Substitutions in a nanobody against a Marinomonas SnoaL-like domain protein

The target is a SnoaL-like domain protein from Marinomonas.

Target sequence: MNILALSDDEIRDLAEQIWGDMVKGANSKDWALYSKYMLPESADEQARAAVEHQWQYSKMFTSLTEEREFLSVLRQGDHVVVLWKQWSSKVEGDFLVMLYLKSIADEVKVIGSWIR

Starting nanobody, numbered sequentially rather than by an antibody scheme: EVQLVESGGGLVQAGGSLRLFCAASGFTLSDDTMAWLRQAPGKRREWVALIDSDGNSSYADSVKDRFTISRDNAKNTVSLQMNSLKPEDTAIYFCARADGNKFELWGQGTQVTVSS

Here is the predicted structure of the unmutated complex.
């Protein structure tokens, strides 16, 4: 499967499943679930340390709502970026999610994620 | 130009102490998660400590209670106080800034050598 050849709606459907699992992982502080779709090099010791630190100290990052607003798909070279407006049940405000996806050996993998 | 510059490395006997400094230029580090990582010859790079913008810190188990990471936002620096040094702490130490869950901005490193 080449994610760059998919429509925006097809990319969105894949990304909703991936980010949905990552939200569940963050809210339960479950690294295996959060990192399920990551490339191994994107889920290394340093990445895990940074994420688990955020889980310890960030209320927003561990209280993400299931509701979110899809914004866009961006095609950037060999990968796509999916954008949402995300909310938290414990911290007021709109948060931007950027999920970076790439096809590796016909599988869709997470190569990065940000919430700001 | 955005850069990080490490200093304070050197040769020290086992049981001794060293203090490493990391100076940021081209950006203000006050909003960033900062980290120290290290790489010994023939080994993979490993994280050592990180400190978030609120001053909360996390440490690798191998250095916990011996190393202390600090930030000084007024001087735009991060430091690493290393006590009770062991030969196993011998490595090049790198300062890094997190961007999301990735540490992409790196310094050139400073060598720490702990002799028995």
């Amino acid at each position: 499967m080449n994610i760059l050849a998919l429509s925006d709606d097809e990319i969105r459907d894949l990304a909703e499943q991936i980010w949905g699992d990552m939200v569940k992982g963050a809210n339960s502080k479950d690294w295996a679930l959060y990192s399920k779709y990551m490339l191994p090099e994107s889920a290394d010791e340093q990445a895990r340390a940074a994420v688990e630190h955020q889980w310890q100290y960030s209320k927003m990052f561990t209280s993400l709502t299931e509701e979110r607003e899809f914004l866009s798909v961006l095609r950037q070279g060999d990968h796509v970026v999916v954008l949402w407006k995300q909310w938290s049940s414990k911290v007021e405000g709109d948060f931007l999610v950027m999920l970076y996806l790439k096809s590796i050996a016909d599988e869709v993998k997470v190569i990065g994620s940000w919430i700001r | 130009e955005v850069q990080l510059v490490e200093s304070g490395g050197g040769l020290v006997q086992a049981g001794g102490s060293l203090r490493l400094f990391c100076a940021a230029s081209g950006f203000t580090l006050s909003d960033d998660t900062m980290a120290w990582l290290r790489q010994a010859p023939g080994k993979r790079r490993e994280w050592v400590a990180l400190i978030d913008s609120d001053g909360n810190s996390s440490y690798a188990d191998s250095v916990k209670d011996r190393f202390t990471i600090s930030r000084d936002n007024a001087k735009n620096t991060v430091s690493l106080q290393m006590n009770s040094l062991k030969p196993e702490d011998t490595a090049i130490y790198f300062c890094a800034r997190a961007d999301g869950n990735k540490f992409e901005l790196w310094g050139q490193g400073t060598q720490v050598t702990v002799s028995s």

All structures here are computer models, and the binding effects are predicted from them, not measured.

1. In the starting binder, our first working design, Asn56 rests against target Tyr57, and Gly100 grazes target Ser113 and Trp114. Does Asn56Met with Gly100Ala cost us anything in binding? Prediction: Yes, much binding is lost. The mutant has no reliable pose, so the contacts cannot tell us why.

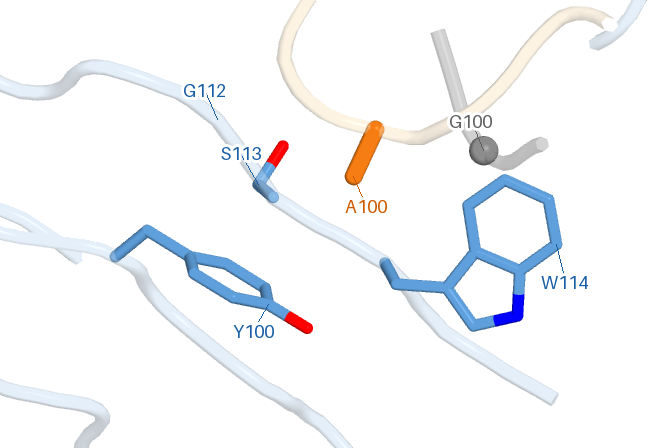
Gly100Ala beside target Tyr100, Gly112, Ser113 and Trp114, with the old side chain gray, the new one orange and target residues blue. Throughout, dashed lines are the polar contacts of just the one model drawn; the text goes by what most predictions agree on, which may be fewer bonds.

2. Binder Ser58 packs against and hydrogen-bonds to target His53, and binder Asp99 does likewise with target Trp114. Does Ser58His with Asp99Gln reduce affinity? Prediction: Yes, it reduces it sharply. No dependable binding mode emerges. Disturbing both polar contacts at once may be the cause.

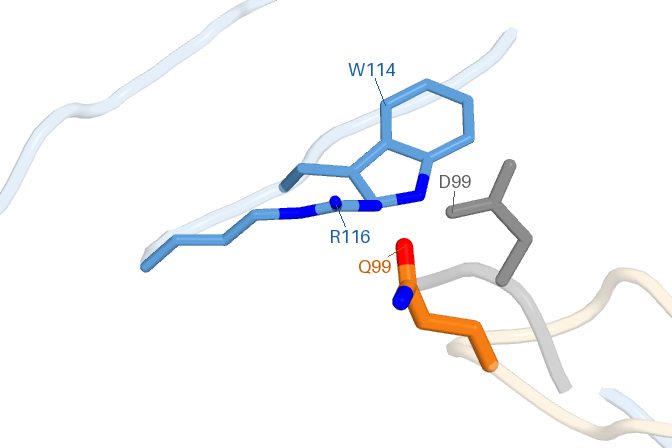
Asp99Gln near target Trp114 and Arg116, with the mutant laid onto the earlier design's pose.

3. Binder Leu50 lies against target Ala49 and His53, and binder Asn56 against target Tyr57. Is it true that Leu50Met with Asn56Met would impair recognition? Prediction: True, it would be badly impaired. The complex is too uncertain to interpret. Asn56Met has appeared in both this loss and the first, though never alone.

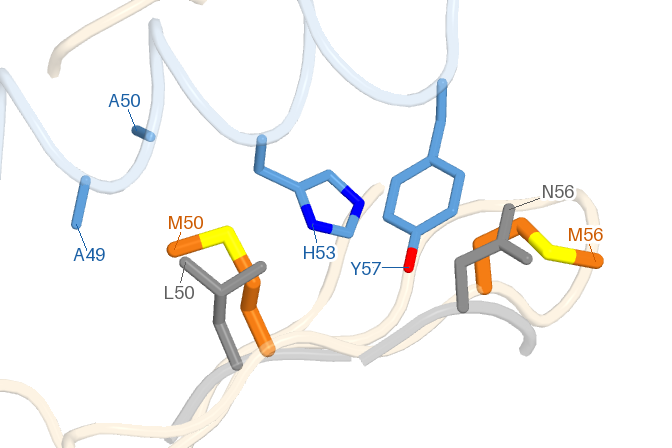
Leu50Met and Asn56Met with target Ala49, Ala50, His53 and Tyr57.

4. Asn101, in the binder's CDR3 loop, only skims target Met38, Ser42, Ala47, Val51, Gly112 and Ser113. Does Asn101Phe help or hurt? Prediction: It helps, and the mutant becomes the working design. The ring packs against target Met38, Ala47, Val110, Ile111, Gly112 and Ser113, probably filling a largely nonpolar pocket that the small amide left open. Elsewhere, binder Ser57 gains a backbone hydrogen bond to target Tyr57, while binder Asp99 stops packing against target Trp114.

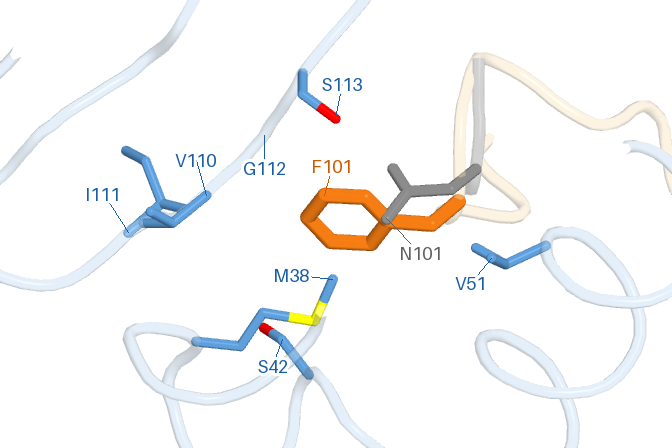
Asn101Phe among target Met38, Ser42, Val51 and Val110 through Ser113.

5. Binder Asn56 leans on target Tyr57, and binder Lys102 just reaches target Ile111. In which direction does Asn56His with Lys102Leu push binding? Prediction: Downward. Histidine keeps the Tyr57 contact, and leucine only brushes target Ser42, Ile111 and Gly112. Binder Ser57 loses its backbone hydrogen bond, which may account for the decline.

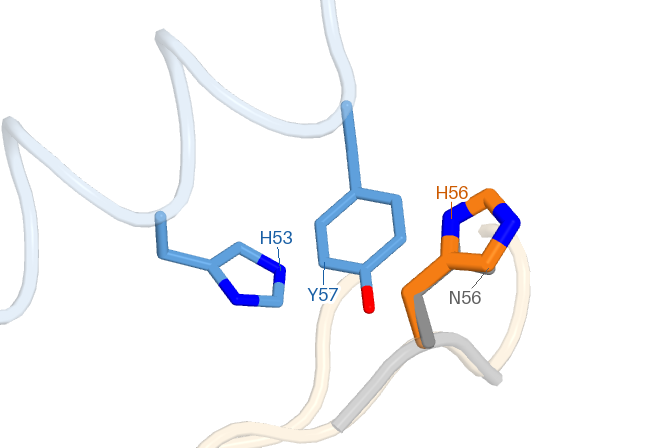
Asn56His beside target His53 and Tyr57.

6. Binder Ser57 bonds through its backbone to target Tyr57, and binder Phe103 covers target Gln46 and Ala50. If we make Ser57Tyr and Phe103Leu, do we lose affinity? Prediction: Yes, affinity falls. The backbone bond survives and binder Asp99 regains packing with target Trp114, but leucine retains only Gln46. Reduced coverage of the target helix is a plausible cause.

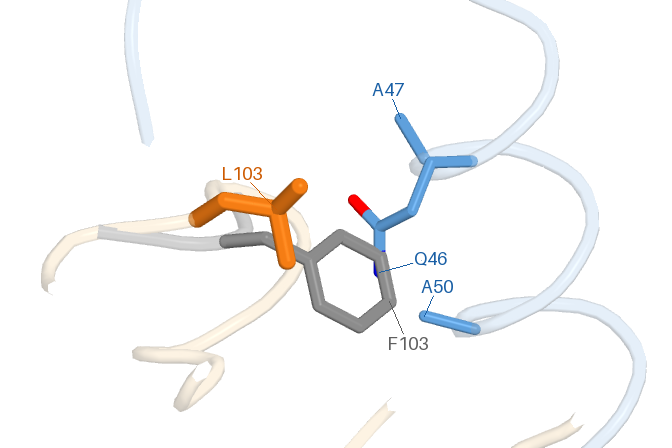
Phe103Leu with target Gln46, Ala47 and Ala50.

7. Binder Asn56 contacts target Tyr57, while binder Phe101 occupies the pocket by target Met38 and Ala47. Does Asn56Thr with Phe101Tyr cost us any binding? Prediction: Yes, a great deal. The binder can no longer be placed with confidence. Burying a hydroxyl without a suitable partner could be costly, but the threonine could equally be responsible.

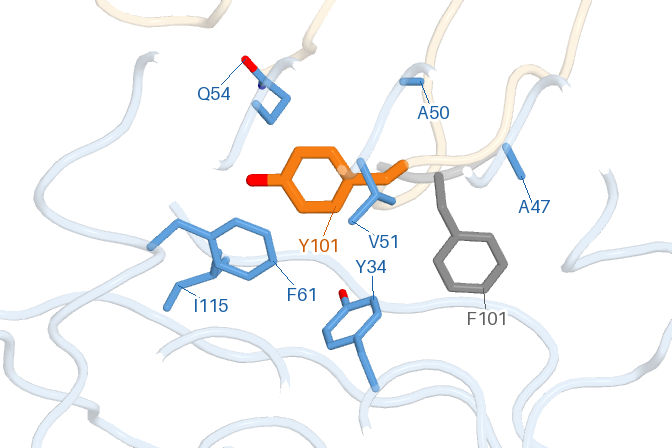
Phe101Tyr with target Tyr34, Ala47, Ala50, Val51, Gln54, Phe61 and Ile115.

8. Binder Lys102 lightly contacts target Ile111, and binder Phe103 sits on target Gln46 and Ala50. Does Lys102Phe with Phe103Val reduce affinity? Prediction: Yes, it reduces it. The new phenylalanine packs against target Ile111 and Gly112, and binder Leu50 picks up target Ala50, but valine keeps only Gln46. The added contacts apparently cannot make up for the ring removed from position 103.

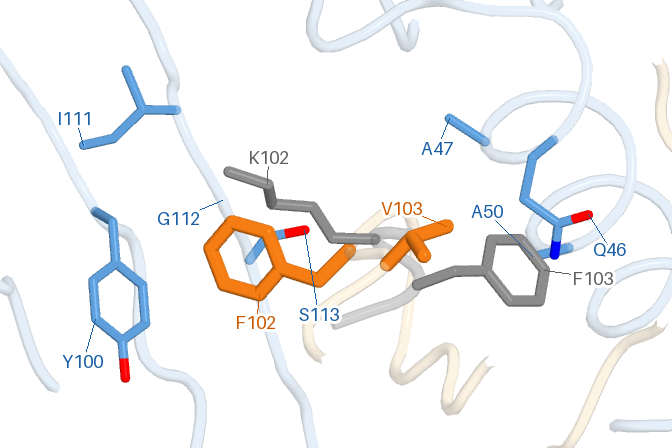
Lys102Phe and Phe103Val with target Gln46, Ala47, Ala50, Tyr100 and Ile111 through Ser113.

9. Binder Phe101 reaches target Met38, Ala47 and the strand from Val110 to Ser113. Is it true that Phe101Val would impair recognition? Prediction: True, and severely. Valine packs only against target Ala50 and Val51. This lone substitution ties the loss to position 101, where valine seems too short to span the gap from helix to strand.

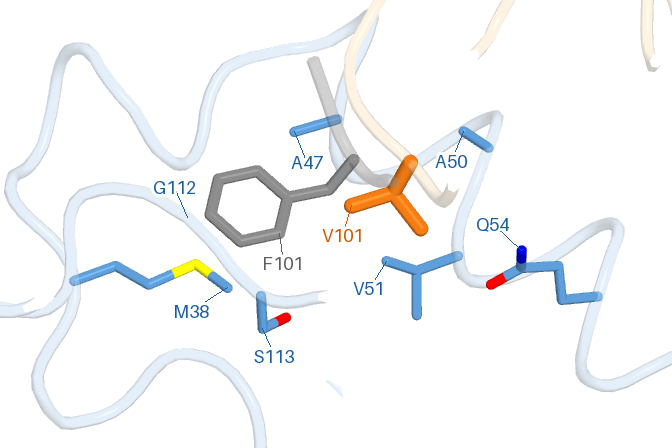
Phe101Val among target Met38, Ala47, Ala50, Val51, Gln54, Gly112 and Ser113.

10. Binder Ser58 hydrogen-bonds to target His53, and binder Phe103 rests on target Gln46 and Ala50. Does Ser58Val with Phe103Thr help or hurt? Prediction: It hurts greatly. There is no trustworthy pose to inspect, but removing both the serine hydroxyl and the ring probably loosens the hold on the target helix.

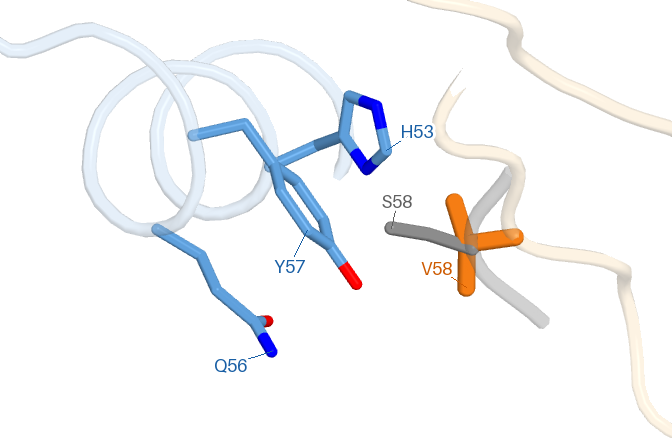
Ser58Val near target His53, Gln56 and Tyr57.

11. Binder Asp31 grazes target Arg116, while binder Asp52 packs against and hydrogen-bonds to target His53. In which direction does Asp31Glu with Asp52Glu push binding? Prediction: Downward. The binder docks differently, and its Glu31 makes no consistent contact. Its Glu52 hydrogen-bonds to target Ser58 and the backbone of target Lys59 and Met60, packing against the first two. Charge is unchanged, so the extra length may fit the original site poorly.

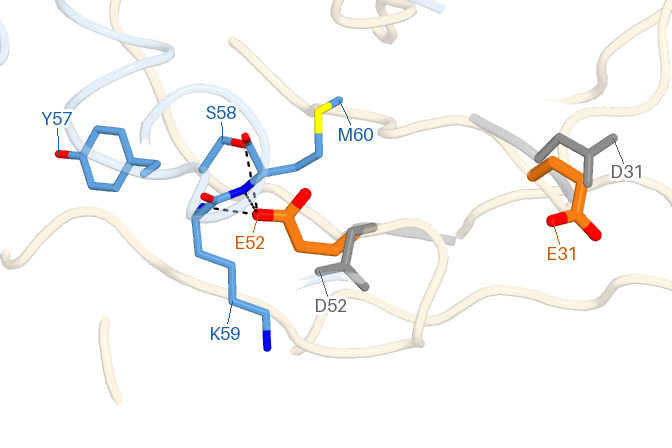
Asp52Glu and Asp31Glu with target Tyr57 through Met60, the old binder laid onto the new pose.

12. Binder Phe101 fills the pocket between target Met38, Ala47 and the strand, and binder Phe103 meets target Gln46 and Ala50. If we make Phe101Leu and Phe103Trp, do we lose affinity? Prediction: Yes, affinity falls. Leucine packs only against target Met38 and Gly112. Tryptophan keeps Gln46 and hydrogen-bonds to its backbone, but gives up Ala50. The lost packing likely outweighs the new bond.

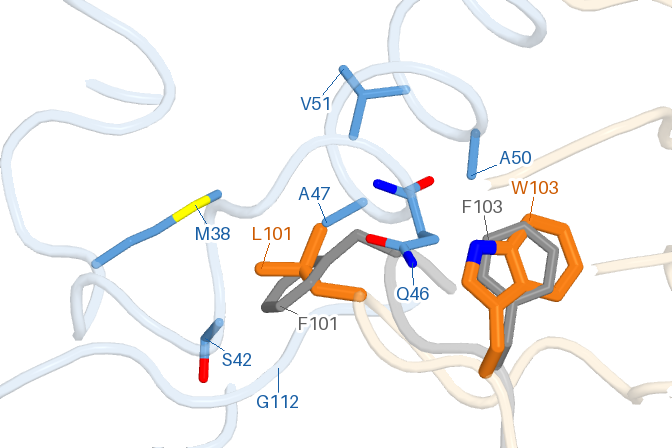
Phe101Leu and Phe103Trp with target Met38, Ser42, Gln46, Ala47, Ala50, Val51 and Gly112.

13. Binder Leu50 touches target Ala49 and His53, and binder Ser58 hydrogen-bonds to that histidine. Does Leu50Tyr with Ser58Tyr cost us anything in binding? Prediction: Yes, the loss is large. No convincing pose is found, perhaps because the bulky rings crowd the space around His53.

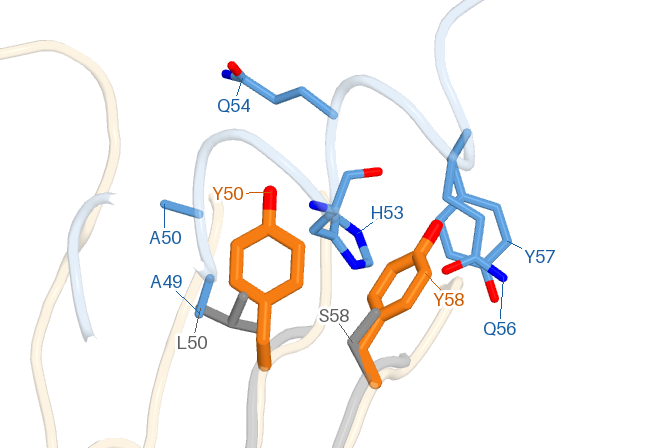
Leu50Tyr and Ser58Tyr laid onto the earlier design's pose, near target Ala49, Ala50, His53, Gln54, Gln56 and Tyr57.

14. Binder Ser57 hydrogen-bonds to target Tyr57 through its backbone. Does Ser57Ile reduce affinity? Prediction: No, it leaves it about as is. The bond persists, presumably because it does not need the serine side chain. The working design keeps serine.

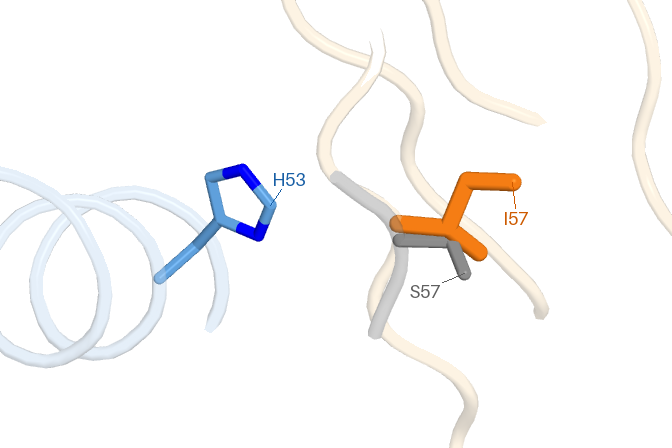
Ser57Ile with target His53.

15. Binder Ala98 has no consistent target contact, and binder Phe103 lies on target Gln46 and Ala50. Is it true that Ala98Val with Phe103Tyr would impair recognition? Prediction: Not true; recognition would improve, and both substitutions join the working design. Tyrosine preserves the ring's packing and adds a hydrogen bond to the Gln46 backbone. Valine brushes target Ala50, while binder Phe101 stops packing against target Ser113. The new bond is a likely contributor, although neither substitution is tested alone.

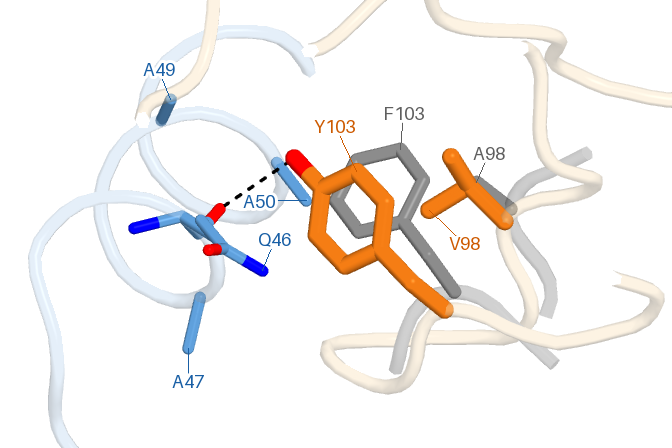
Phe103Tyr and Ala98Val beside target Gln46, Ala47, Ala49 and Ala50.

16. Binder Phe101 contacts target Met38, Ala47 and Val110 through Gly112, while binder Tyr103 holds target Gln46 and Ala50. Does Phe101Pro with Tyr103Val help or hurt? Prediction: It hurts badly. Proline packs against target Ala47 and Trp114, and valine keeps Gln46 without the hydrogen bond. Both side chains seem too small to replace the aromatic rings, and proline may also constrain the loop.

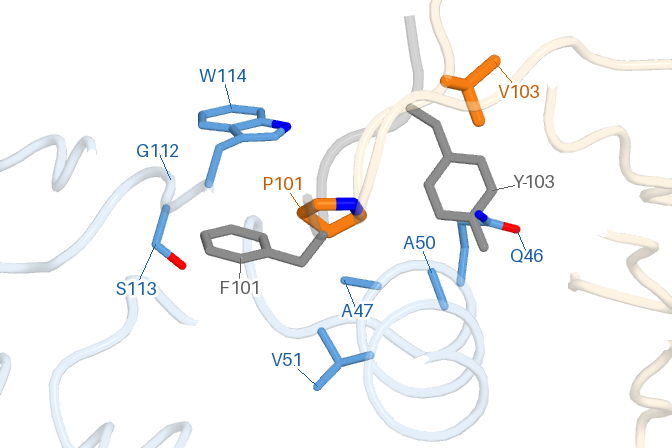
Phe101Pro and Tyr103Val with target Gln46, Ala47, Ala50, Val51 and Gly112 through Trp114.

17. Binder Ser30 makes no lasting target contact, and binder Phe101 nestles against target Met38, Ala47 and Val110 through Gly112. In which direction does Ser30Arg with Phe101Trp push binding? Prediction: Upward, and the working design takes both. Tryptophan packs against target Met38, Ala47, Val51, Ile111 and Gly112 and hydrogen-bonds to Ser113. Binder Asp99 gains packing and a hydrogen bond with target Trp114, and binder Lys102 bonds to the backbone of target Ile111. The indole probably suits the pocket by pairing a broad nonpolar face with an NH donor. Arginine has no steady contact, though its contribution cannot be excluded.

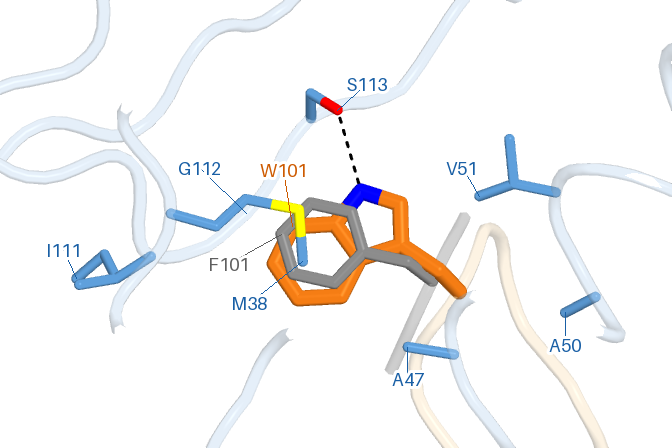
Phe101Trp among target Met38, Ala47, Ala50, Val51 and Ile111 through Ser113.

18. Binder Leu50 rests against target Ala49 and His53, with binder Ser58 hydrogen-bonded to the latter. If we make Leu50Glu and Ser58Thr, do we lose affinity? Prediction: Yes, affinity falls steeply. The pose becomes uncertain. Burying a charge beside Ala49 may be costly, and threonine's extra methyl group may crowd His53.

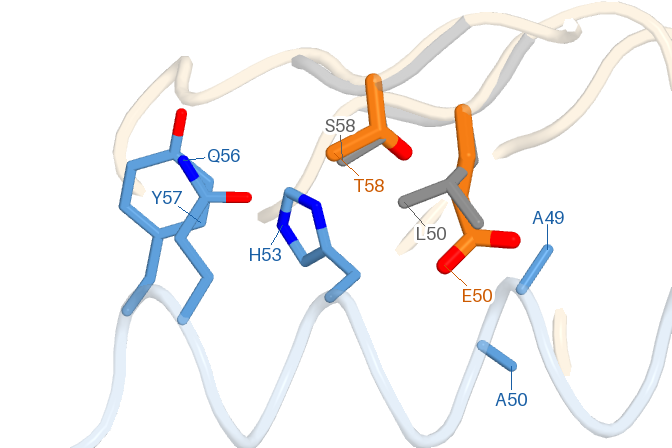
Leu50Glu and Ser58Thr laid onto the earlier design's pose, near target Ala49, Ala50, His53, Gln56 and Tyr57.

19. Binder Asp99 packs against target Trp114, hydrogen-bonds to it through backbone and side chain, and forms a salt bridge with target Arg116. Binder Gly100 skims target Ala50, Gln54 and Trp114. Does Asp99Trp with Gly100Ala cost us any binding? Prediction: Yes, a great deal, so the working design stands. The new tryptophan packs against target Tyr100 and Trp114, and alanine grazes target Ala50 and Ser113. Binder Trp101 gains packing with target Val110, while binder Lys102 loses it with Trp114. The new packing probably cannot replace aspartate's polar bonds, though losing glycine may also matter.

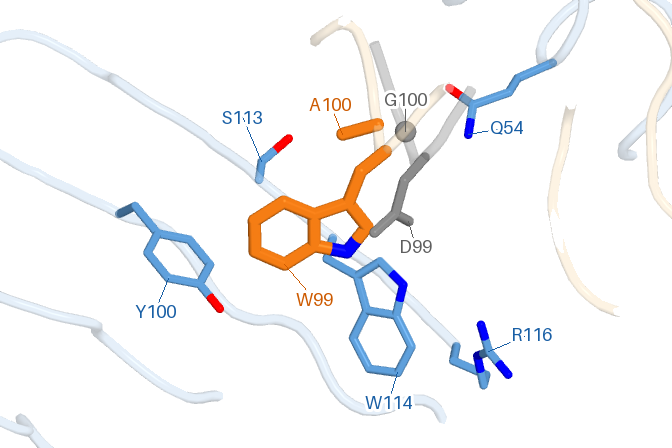
Asp99Trp and Gly100Ala with target Gln54, Tyr100, Ser113, Trp114 and Arg116.

The best design overall is mutant 17, carrying Ser30Arg, Ala98Val, Asn101Trp and Phe103Tyr relative to the start. It is predicted to bind far better than the starting nanobody, with a confidently modelled interface.

Final sequence: EVQLVESGGGLVQAGGSLRLFCAASGFTLRDDTMAWLRQAPGKRREWVALIDSDGNSSYADSVKDRFTISRDNAKNTVSLQMNSLKPEDTAIYFCARVDGWKYELWGQGTQVTVSS

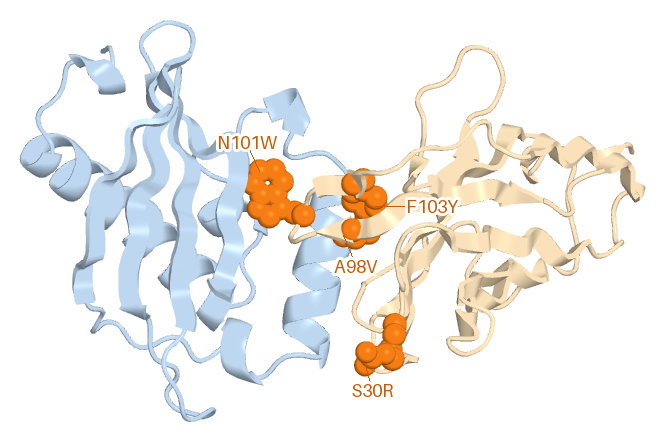
The whole final complex, with the target pale blue, the binder pale orange and side chains that differ from the start as orange spheres.

The predictions favor a binder whose CDR3 engages both the target helix around Gln46 to Val51 and the strand from Ile111 to Arg116. Binder position 101 does best with a large, mostly nonpolar aromatic side chain: phenylalanine serves, and the best design has tryptophan. Position 103 favors a ring covering target Gln46 and Ala50, with tyrosine adding a bond to the target backbone. The models also favor keeping binder Asp99 for target Trp114 and Arg116, along with binder Gly100 and Lys102.

Outside CDR3, they favor retaining the binder's nonpolar Leu50 and short, polar Asp52 and Ser58 around target His53, and its Asn56 against target Tyr57. Binder position 57 bonds through its backbone and tolerates isoleucine. Framework Leu37 and Trp47 also pack against the target helix but are untested.

The clearest thing to avoid is a short side chain such as valine at binder position 101. The predictions also discourage tyrosine there, nonaromatic residues at 103, and added bulk or charge around target His53, though these warnings rest on paired substitutions.